The target was a bacterial hemerythrin: MAIIWTEDLSTGVSQIDEQHKELFKRVNDLIAACSKGKGREEIVKVMDFLGEYVVMHFGAEEKYMQDNDFPGYRAHKEQHDGFVTEFNEVKRKMEQNGPTVDLVVKINHFLIDWLINHIKKTDKVLGAFLKNKI

The starting design was a 64-residue minibinder: MTEKDIEFLEAVERRIDYMKLGIILFKFWAKEGDDEEVLEKELFKALGENMEELKEIIKEYKAN

Co-folded model of the target and the binder:
Amino acid sequence: MAIIWTEDLSTGVSQIDEQHKELFKRVNDLIAACSKGKGREEIVKVMDFLGEYVVMHFGAEEKYMQDNDFPGYRAHKEQHDGFVTEFNEVKRKMEQNGPTVDLVVKINHFLIDWLINHIKKTDKVLGAFLKNKI
Amino acid sequence: MTEKDIEFLEAVERRIDYMKLGIILFKFWAKEGDDEEVLEKELFKALGENMEELKEIIKEYKAN
Repeated sequence: MAIIWTEDLSTGVSQIDEQHKELFKRVNDLIAACSKGKGREEIVKVMDFLGEYVVMHFGAEEKYMQDNDFPGYRAHKEQHDGFVTEFNEVKRKMEQNGPTVDLVVKINHFLIDWLINHIKKTDKVLGAFLKNKI
Repeated sequence: MTEKDIEFLEAVERRIDYMKLGIILFKFWAKEGDDEEVLEKELFKALGENMEELKEIIKEYKAN
């Protein structure tokens, strides 16, 4: 159930592509922790580590967009904000009640589907714009 | 096969994987001594949610 970065996902911007590869690694670390039946605390720690990187990565993309006057900035940032809101909502539920089977499945489902769709449909548009600027 | 067909099959595959993950967690945490009645309710919730998404994915694919 690992996700694999392939060249068809390339945005053409090396820093963004390297950060996407690191994101895939951290998502795979979460998948592996879950699939190996790690304790609930360990799953949450791996999830937190992933979440810290996501926020940094979104900040880096948003800085590229702002520095280069990317016309799609507001729409792209709204997707980032929506992800952060949903991720934090699941995290709060896990903190209140502990990670349940359904919540752990839900966060993996959300992360994988959202990330793949966002890269393919949104980050590649940003990357195409940036190739002519940086 | 079209790009739309490939995306459909991959979406179906991922729902199967998410349900498998629920089964894996149930097995491991039950072996660790967790309450199996509680784990069963959690697993059935995960399975149910993914089965509903499968129905929707199939419905959308057939409509297009």

The site was a largely helical patch of the target. At its centre lay the hydrophobic V101, V104 and V105, beside D102. One flank held H109, I112, D113 and I116, and the other held R40 and the stretch from C34 to K38. The binder met this surface with two helices, the first contributing residues from R14 to W29 and the second residues from E42 to E53. All structures here were predicted, and every binding outcome was computed from them rather than measured. Each mutant was made from the best design so far and compared with it.

The first mutant changed A to S at position 46, where the binder's second helix rested against the target's D102 and V105. This variant was predicted to bind less strongly. Serine still touched D102 but lost V105, and the binder's Y18 no longer packed against the target's D113. A hydroxyl was likely a poorer neighbour for valine than alanine's plain methyl group.

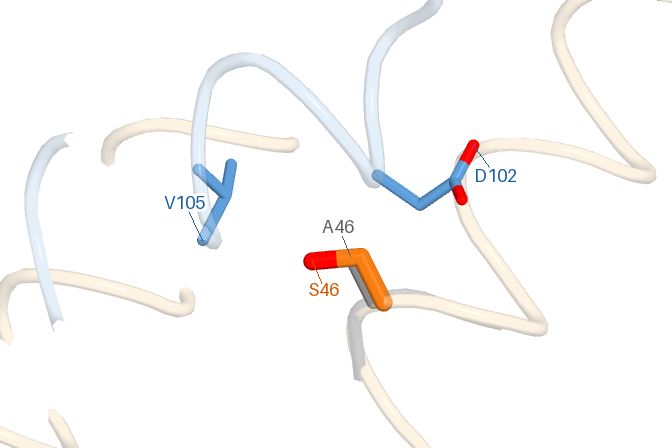
A to S at position 46, with the old side chain in gray, the new one in orange and the target's D102 and V105 in blue. Only one of the repeated predictions is pictured each time, with dashes for its possible hydrogen bonds; the text follows the consensus of the predictions, so the two can differ.

Next came R to A at position 14, in the first helix, where arginine formed a salt bridge with the target's D113. The predicted affinity was lower. Alanine made no lasting contact, and the binder's Y18 came away from the target's I112. The arginine may have both paired with the acid and steadied this end of the helix.

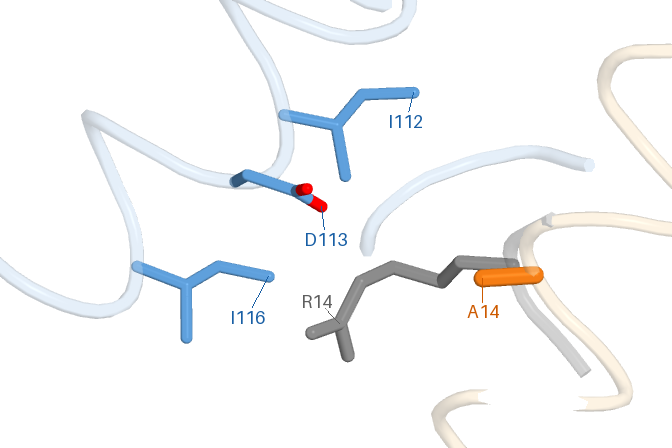
R to A at position 14, shown with the target's I112, D113 and I116.

The neighbouring substitution was R to K at position 15. This arginine lay against the target's H109, hydrogen-bonded to it and formed a salt bridge with D113. The modelled result was a loss of binding. Lysine retained only the hydrogen bond, and the binder's L21 lost the target's M1. Arginine's broad, flat tip could apparently serve two partners where lysine's could not.

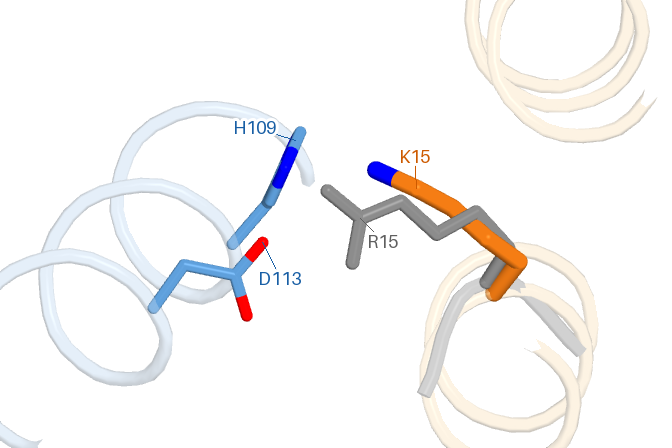
R to K at position 15, shown with the target's H109 and D113.

Another mutant changed A to E at position 46, the alanine facing the target's D102 and V105. It showed a large loss in computed affinity. Glutamate touched both residues, although the binder's Y18 again lost its packing against D113. Placing a bulkier, negative group between an aspartate and a valine was probably costly. Together with serine, it suggested a spot suited to something small and nonpolar.

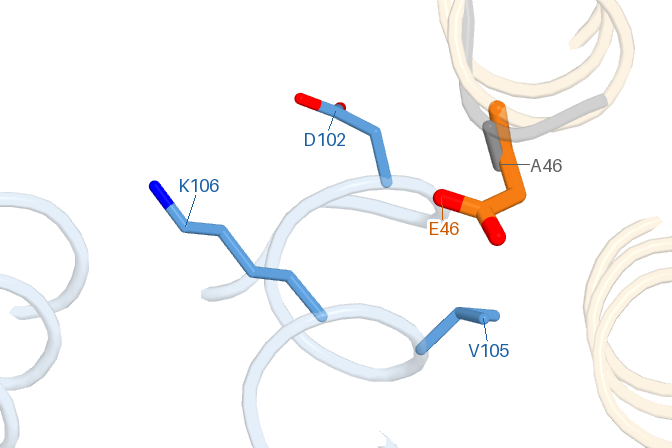
A to E at position 46, shown with the target's D102, V105 and K106.

The substitution E to I at position 42 replaced a second-helix glutamate that leaned on the target's T100 and V101 and hydrogen-bonded to the V101 backbone. This variant was predicted to bind far less strongly. It could not be placed reliably on the target, so its contacts were unknown. Isoleucine's side chain cannot hydrogen-bond, which may have removed an anchor.

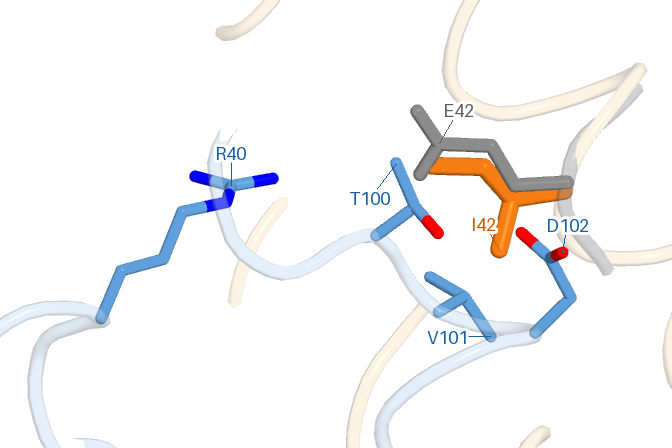
E to I at position 42, with the variant laid onto the earlier design's pose beside the target's R40, T100, V101 and D102.

Late in the first helix came F to N at position 28, where the ring had rested on the target's K36 and G37. The affinity appeared higher in the prediction, and this mutant became the best design so far. Asparagine touched only G37, so added contact did not explain the gain. A small polar group may have suited this polar edge better than an aromatic ring.

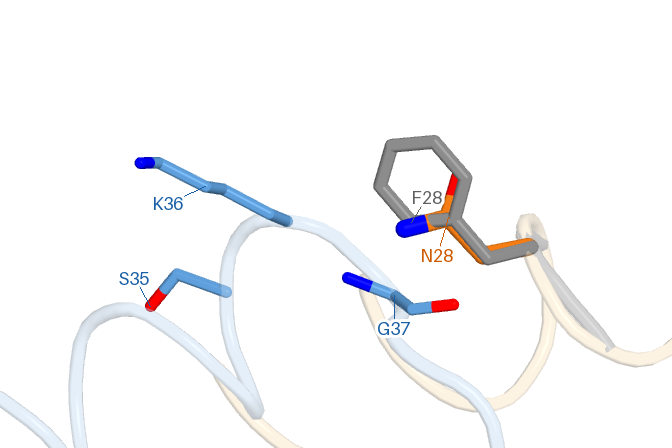
F to N at position 28, shown with the target's S35, K36 and G37.

With N28 in place, the next mutant changed E to D at position 53, a second-helix residue that hydrogen-bonded to the target's H109. The predicted result was improved binding, and D53 was carried forward. Aspartate kept the bond and also nestled against the histidine. That closer fit seemingly outweighed its nearness to the similarly charged D113 and the loss of packing between D113 and the binder's Y18.

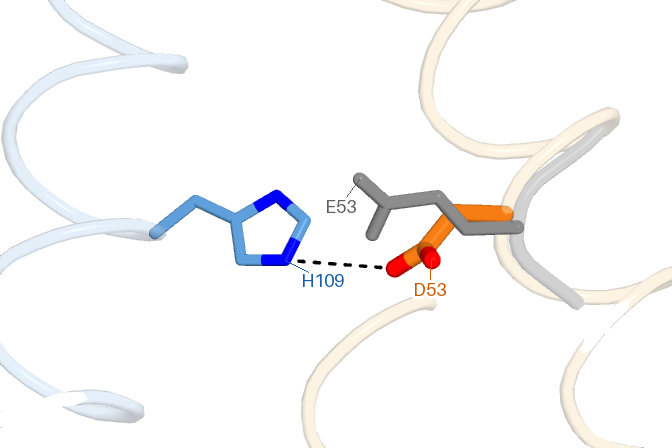
E to D at position 53, shown with the target's H109.

The substitution K to R at position 45 altered a second-helix lysine that lay against the target's D102 and formed a salt bridge with it. Computed affinity was essentially unchanged, and lysine stayed. Arginine reproduced both interactions and apparently added nothing useful.

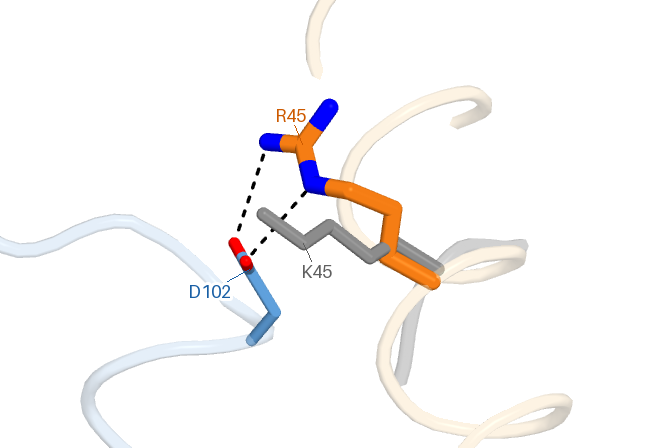
K to R at position 45, shown with the target's D102.

Then K to E at position 45 reversed the charge of that same partner of the target's D102. This variant was predicted to bind about as strongly, and it was not kept. Glutamate still touched D102, but without a salt bridge. The ion pair therefore seemed to be worth little, as is common where water can compete for both charges.

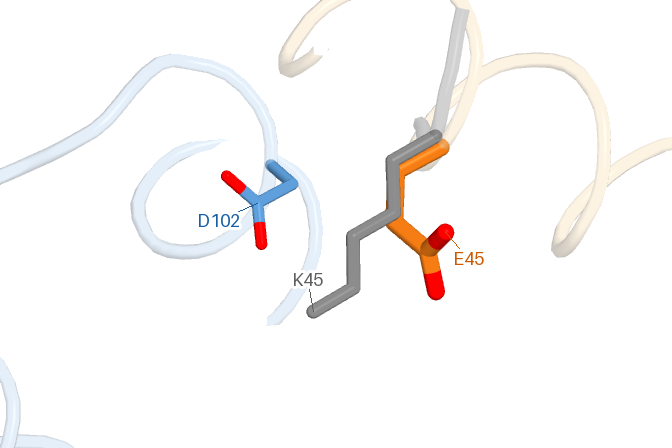
K to E at position 45, shown with the target's D102.

In the first helix, L to I at position 21 reshaped a side chain that fitted against the target's C34, V105 and N108. The modelled affinity seemed about the same, and leucine was retained. Isoleucine held on to N108 alone. The contacts did not explain why losing the others cost so little.

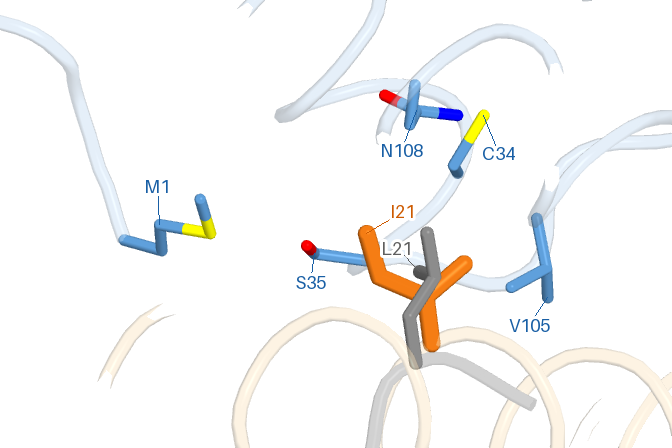
L to I at position 21, shown with the target's M1, C34, S35, V105 and N108.

One residue along, G to A at position 22 added a methyl group where the binder only grazed the target's V101 and V105. The predicted result was a large loss of binding. Alanine likewise only brushed the valines, but changes appeared elsewhere: the binder's L43 lost V101, and its R14 lost a contact with I116 that the best design so far had acquired. Glycine probably allowed a close approach that even a methyl group disturbed.

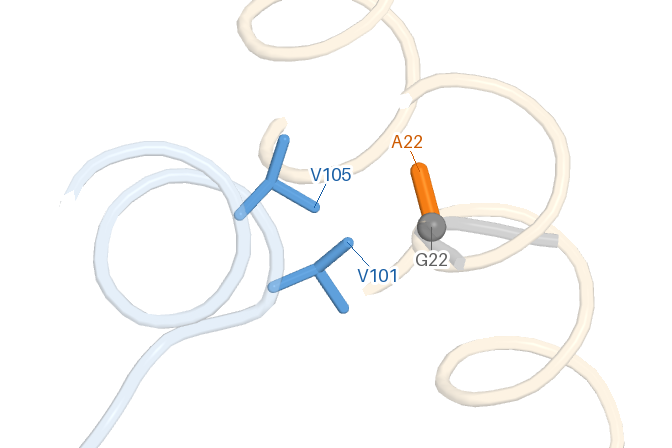
G to A at position 22, shown with the target's V101 and V105.

The next mutant changed L to D at position 43, a second-helix leucine in contact with the target's V101. Computed affinity fell sharply. No trustworthy arrangement of the complex emerged, leaving the cause uncertain. A charged group probably fitted badly against valine, and losing the leucine might also have loosened the binder's own fold.

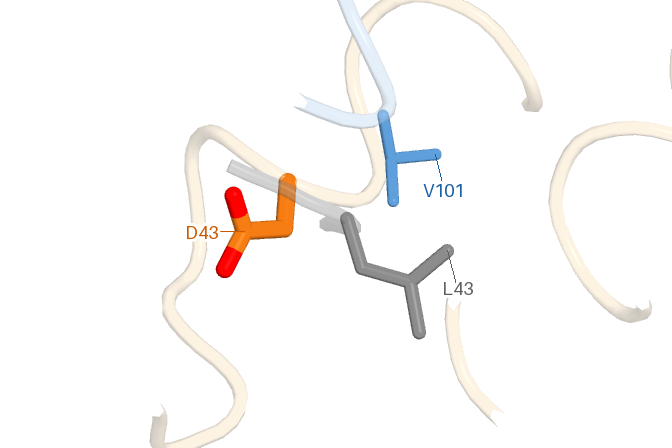
L to D at position 43, shown with the target's V101.

The substitution K to G at position 45 removed the side chain that paired with the target's D102. This variant was expected to bind about as strongly, so lysine again stayed. Glycine hardly reached D102. With arginine, glutamate and glycine all tolerated, this side chain appeared to contribute little despite its salt bridge.

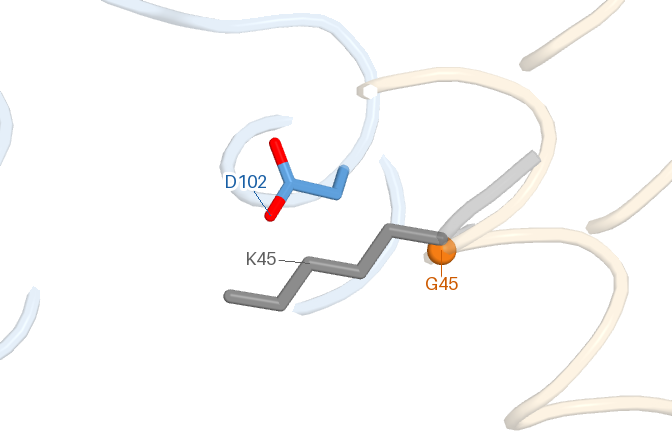
K to G at position 45, shown with the target's D102.

Farther along the second helix came N to A at position 50, where asparagine made only glancing contact with the target's V105 and H109. Predicted affinity stayed about level, and the substitution was set aside. Alanine had no persistent contact, while the binder's L21 lost V105 and its D53 lost the hydrogen bond to H109 but moved clear of D113. The asparagine had apparently been doing little.

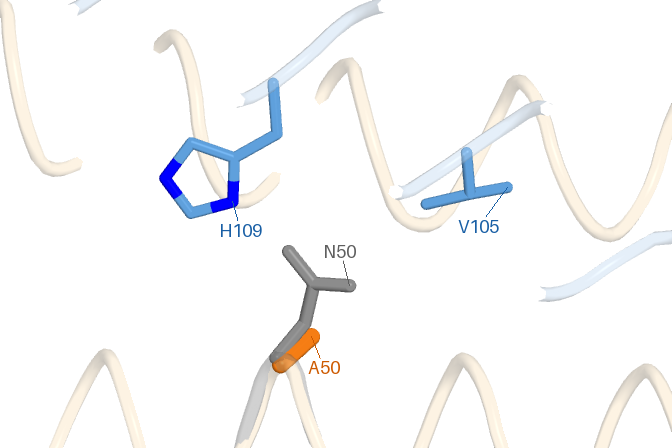
N to A at position 50, shown with the target's V105 and H109.

Another mutant changed R to K at position 14, where arginine now both bridged to the target's D113 and lay against I116. The modelled result was a large loss of binding. Lysine preserved the salt bridge but missed I116, and the binder's D53 lost its hydrogen bond to H109. Since alanine had also fared worse here, arginine's reach and shape seemed to matter, with positive charge alone insufficient.

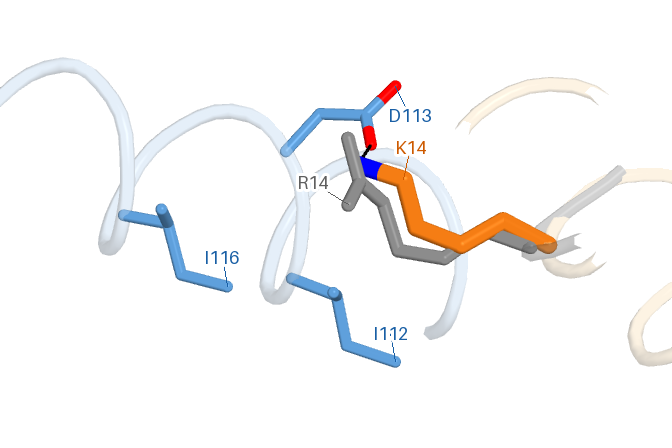
R to K at position 14, shown with the target's I112, D113 and I116.

The substitution D to R at position 53 replaced the aspartate that touched and hydrogen-bonded to the target's H109, near the negative D113. It gave a large drop in computed affinity. Arginine found no stable partner on the target, while the binder's R14 lost I116 and its R15 no longer packed against H109. A long positive side chain may have crowded or repelled those arginines.

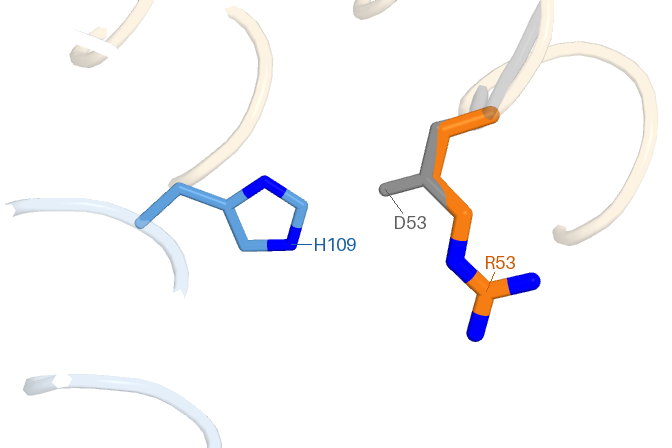
D to R at position 53, shown with the target's H109.

Next came N to E at position 50, again replacing the asparagine that skimmed the target's V105 and H109. This variant was predicted to bind more strongly and became the best design so far. Glutamate lay against both residues and took over the hydrogen bond to H109 from the binder's D53. Its extra length probably let it engage a surface that asparagine and alanine fell short of, even though the binder's R15 gave up packing against H109 and L21 lost V105.

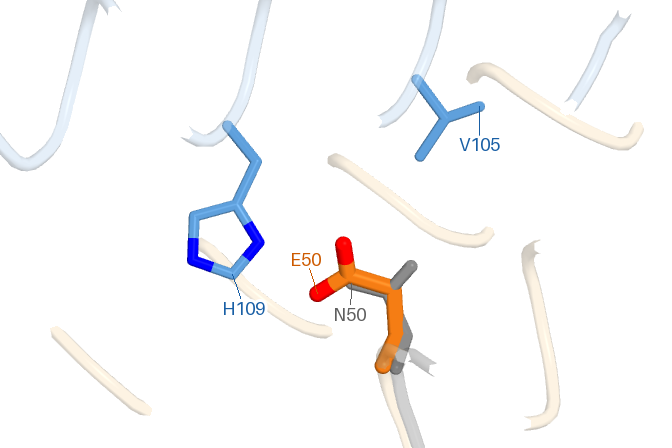
N to E at position 50, shown with the target's V105 and H109.

With E50 present, D to S at position 53 shortened a residue that now simply rested on the target's H109. The affinity looked about the same in the prediction, and aspartate was retained. Serine scarcely touched the histidine. With E50 supplying the hydrogen bond, a small neutral residue was apparently enough here.

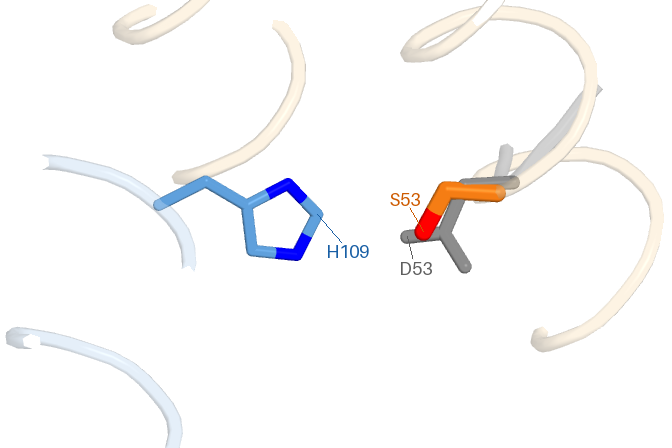
D to S at position 53, shown with the target's H109.

The substitution E to Q at position 42 neutralised the glutamate that touched the target's T100 and V101, hydrogen-bonded to the V101 backbone and sat near the negative D102. The computed result was no real change in binding, so glutamate stayed. Glutamine preserved the packing and the bond without the neighbouring like charges. Set beside isoleucine, this suggested that shape and hydrogen bonding counted for more than charge.

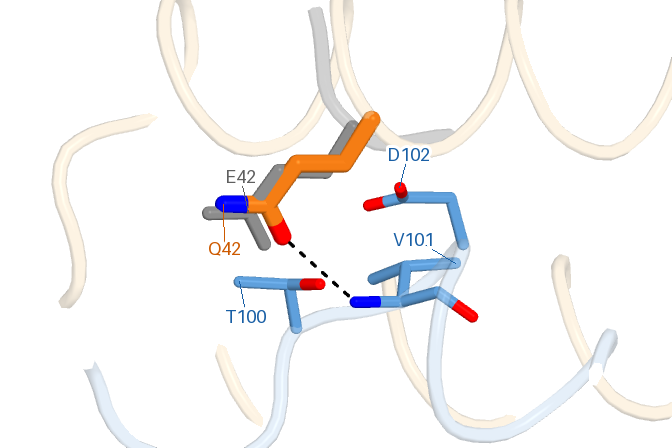
E to Q at position 42, shown with the target's T100, V101 and D102.

The best design overall carried F to N at position 28, E to D at position 53 and N to E at position 50. It was predicted to bind far better than the starting design, with a confidently modelled interface.

Its sequence was: MTEKDIEFLEAVERRIDYMKLGIILFKNWAKEGDDEEVLEKELFKALGEEMEDLKEIIKEYKAN

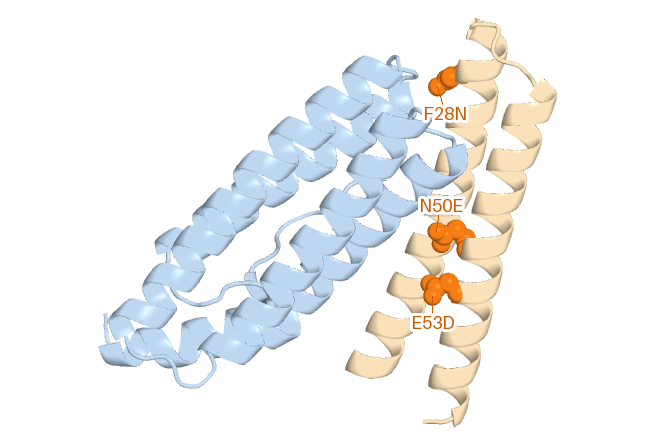
The whole final complex, with the target in pale blue, the binder in pale orange and the side chains that differ from the start as orange spheres.

Overall, the predictions favored a close, largely nonpolar fit over the target's V101 and V105, with glycine at binder position 22, leucine at 43 and alanine at 46. Beside it, they favored glutamate or glutamine at 42, able to hydrogen-bond to the target's backbone. Around the target's H109 and D113, they favored arginines at binder positions 14 and 15, glutamate at 50 and a short residue such as aspartate at 53, where serine also served once E50 was present. Near the target's G37, asparagine at 28 was preferred to phenylalanine. The binder's Y18, L25 and W29 lay against the target in both the starting and final designs, but were never varied. Position 45 tolerated very different residues, and 21 accepted leucine or isoleucine.

The predictions argued against adding bulk at 22, putting polar or charged groups at 46 or aspartate at 43, giving up the hydrogen-bonding side chain at 42, placing arginine at 53, and treating lysine as a stand-in for arginine at 14 or 15.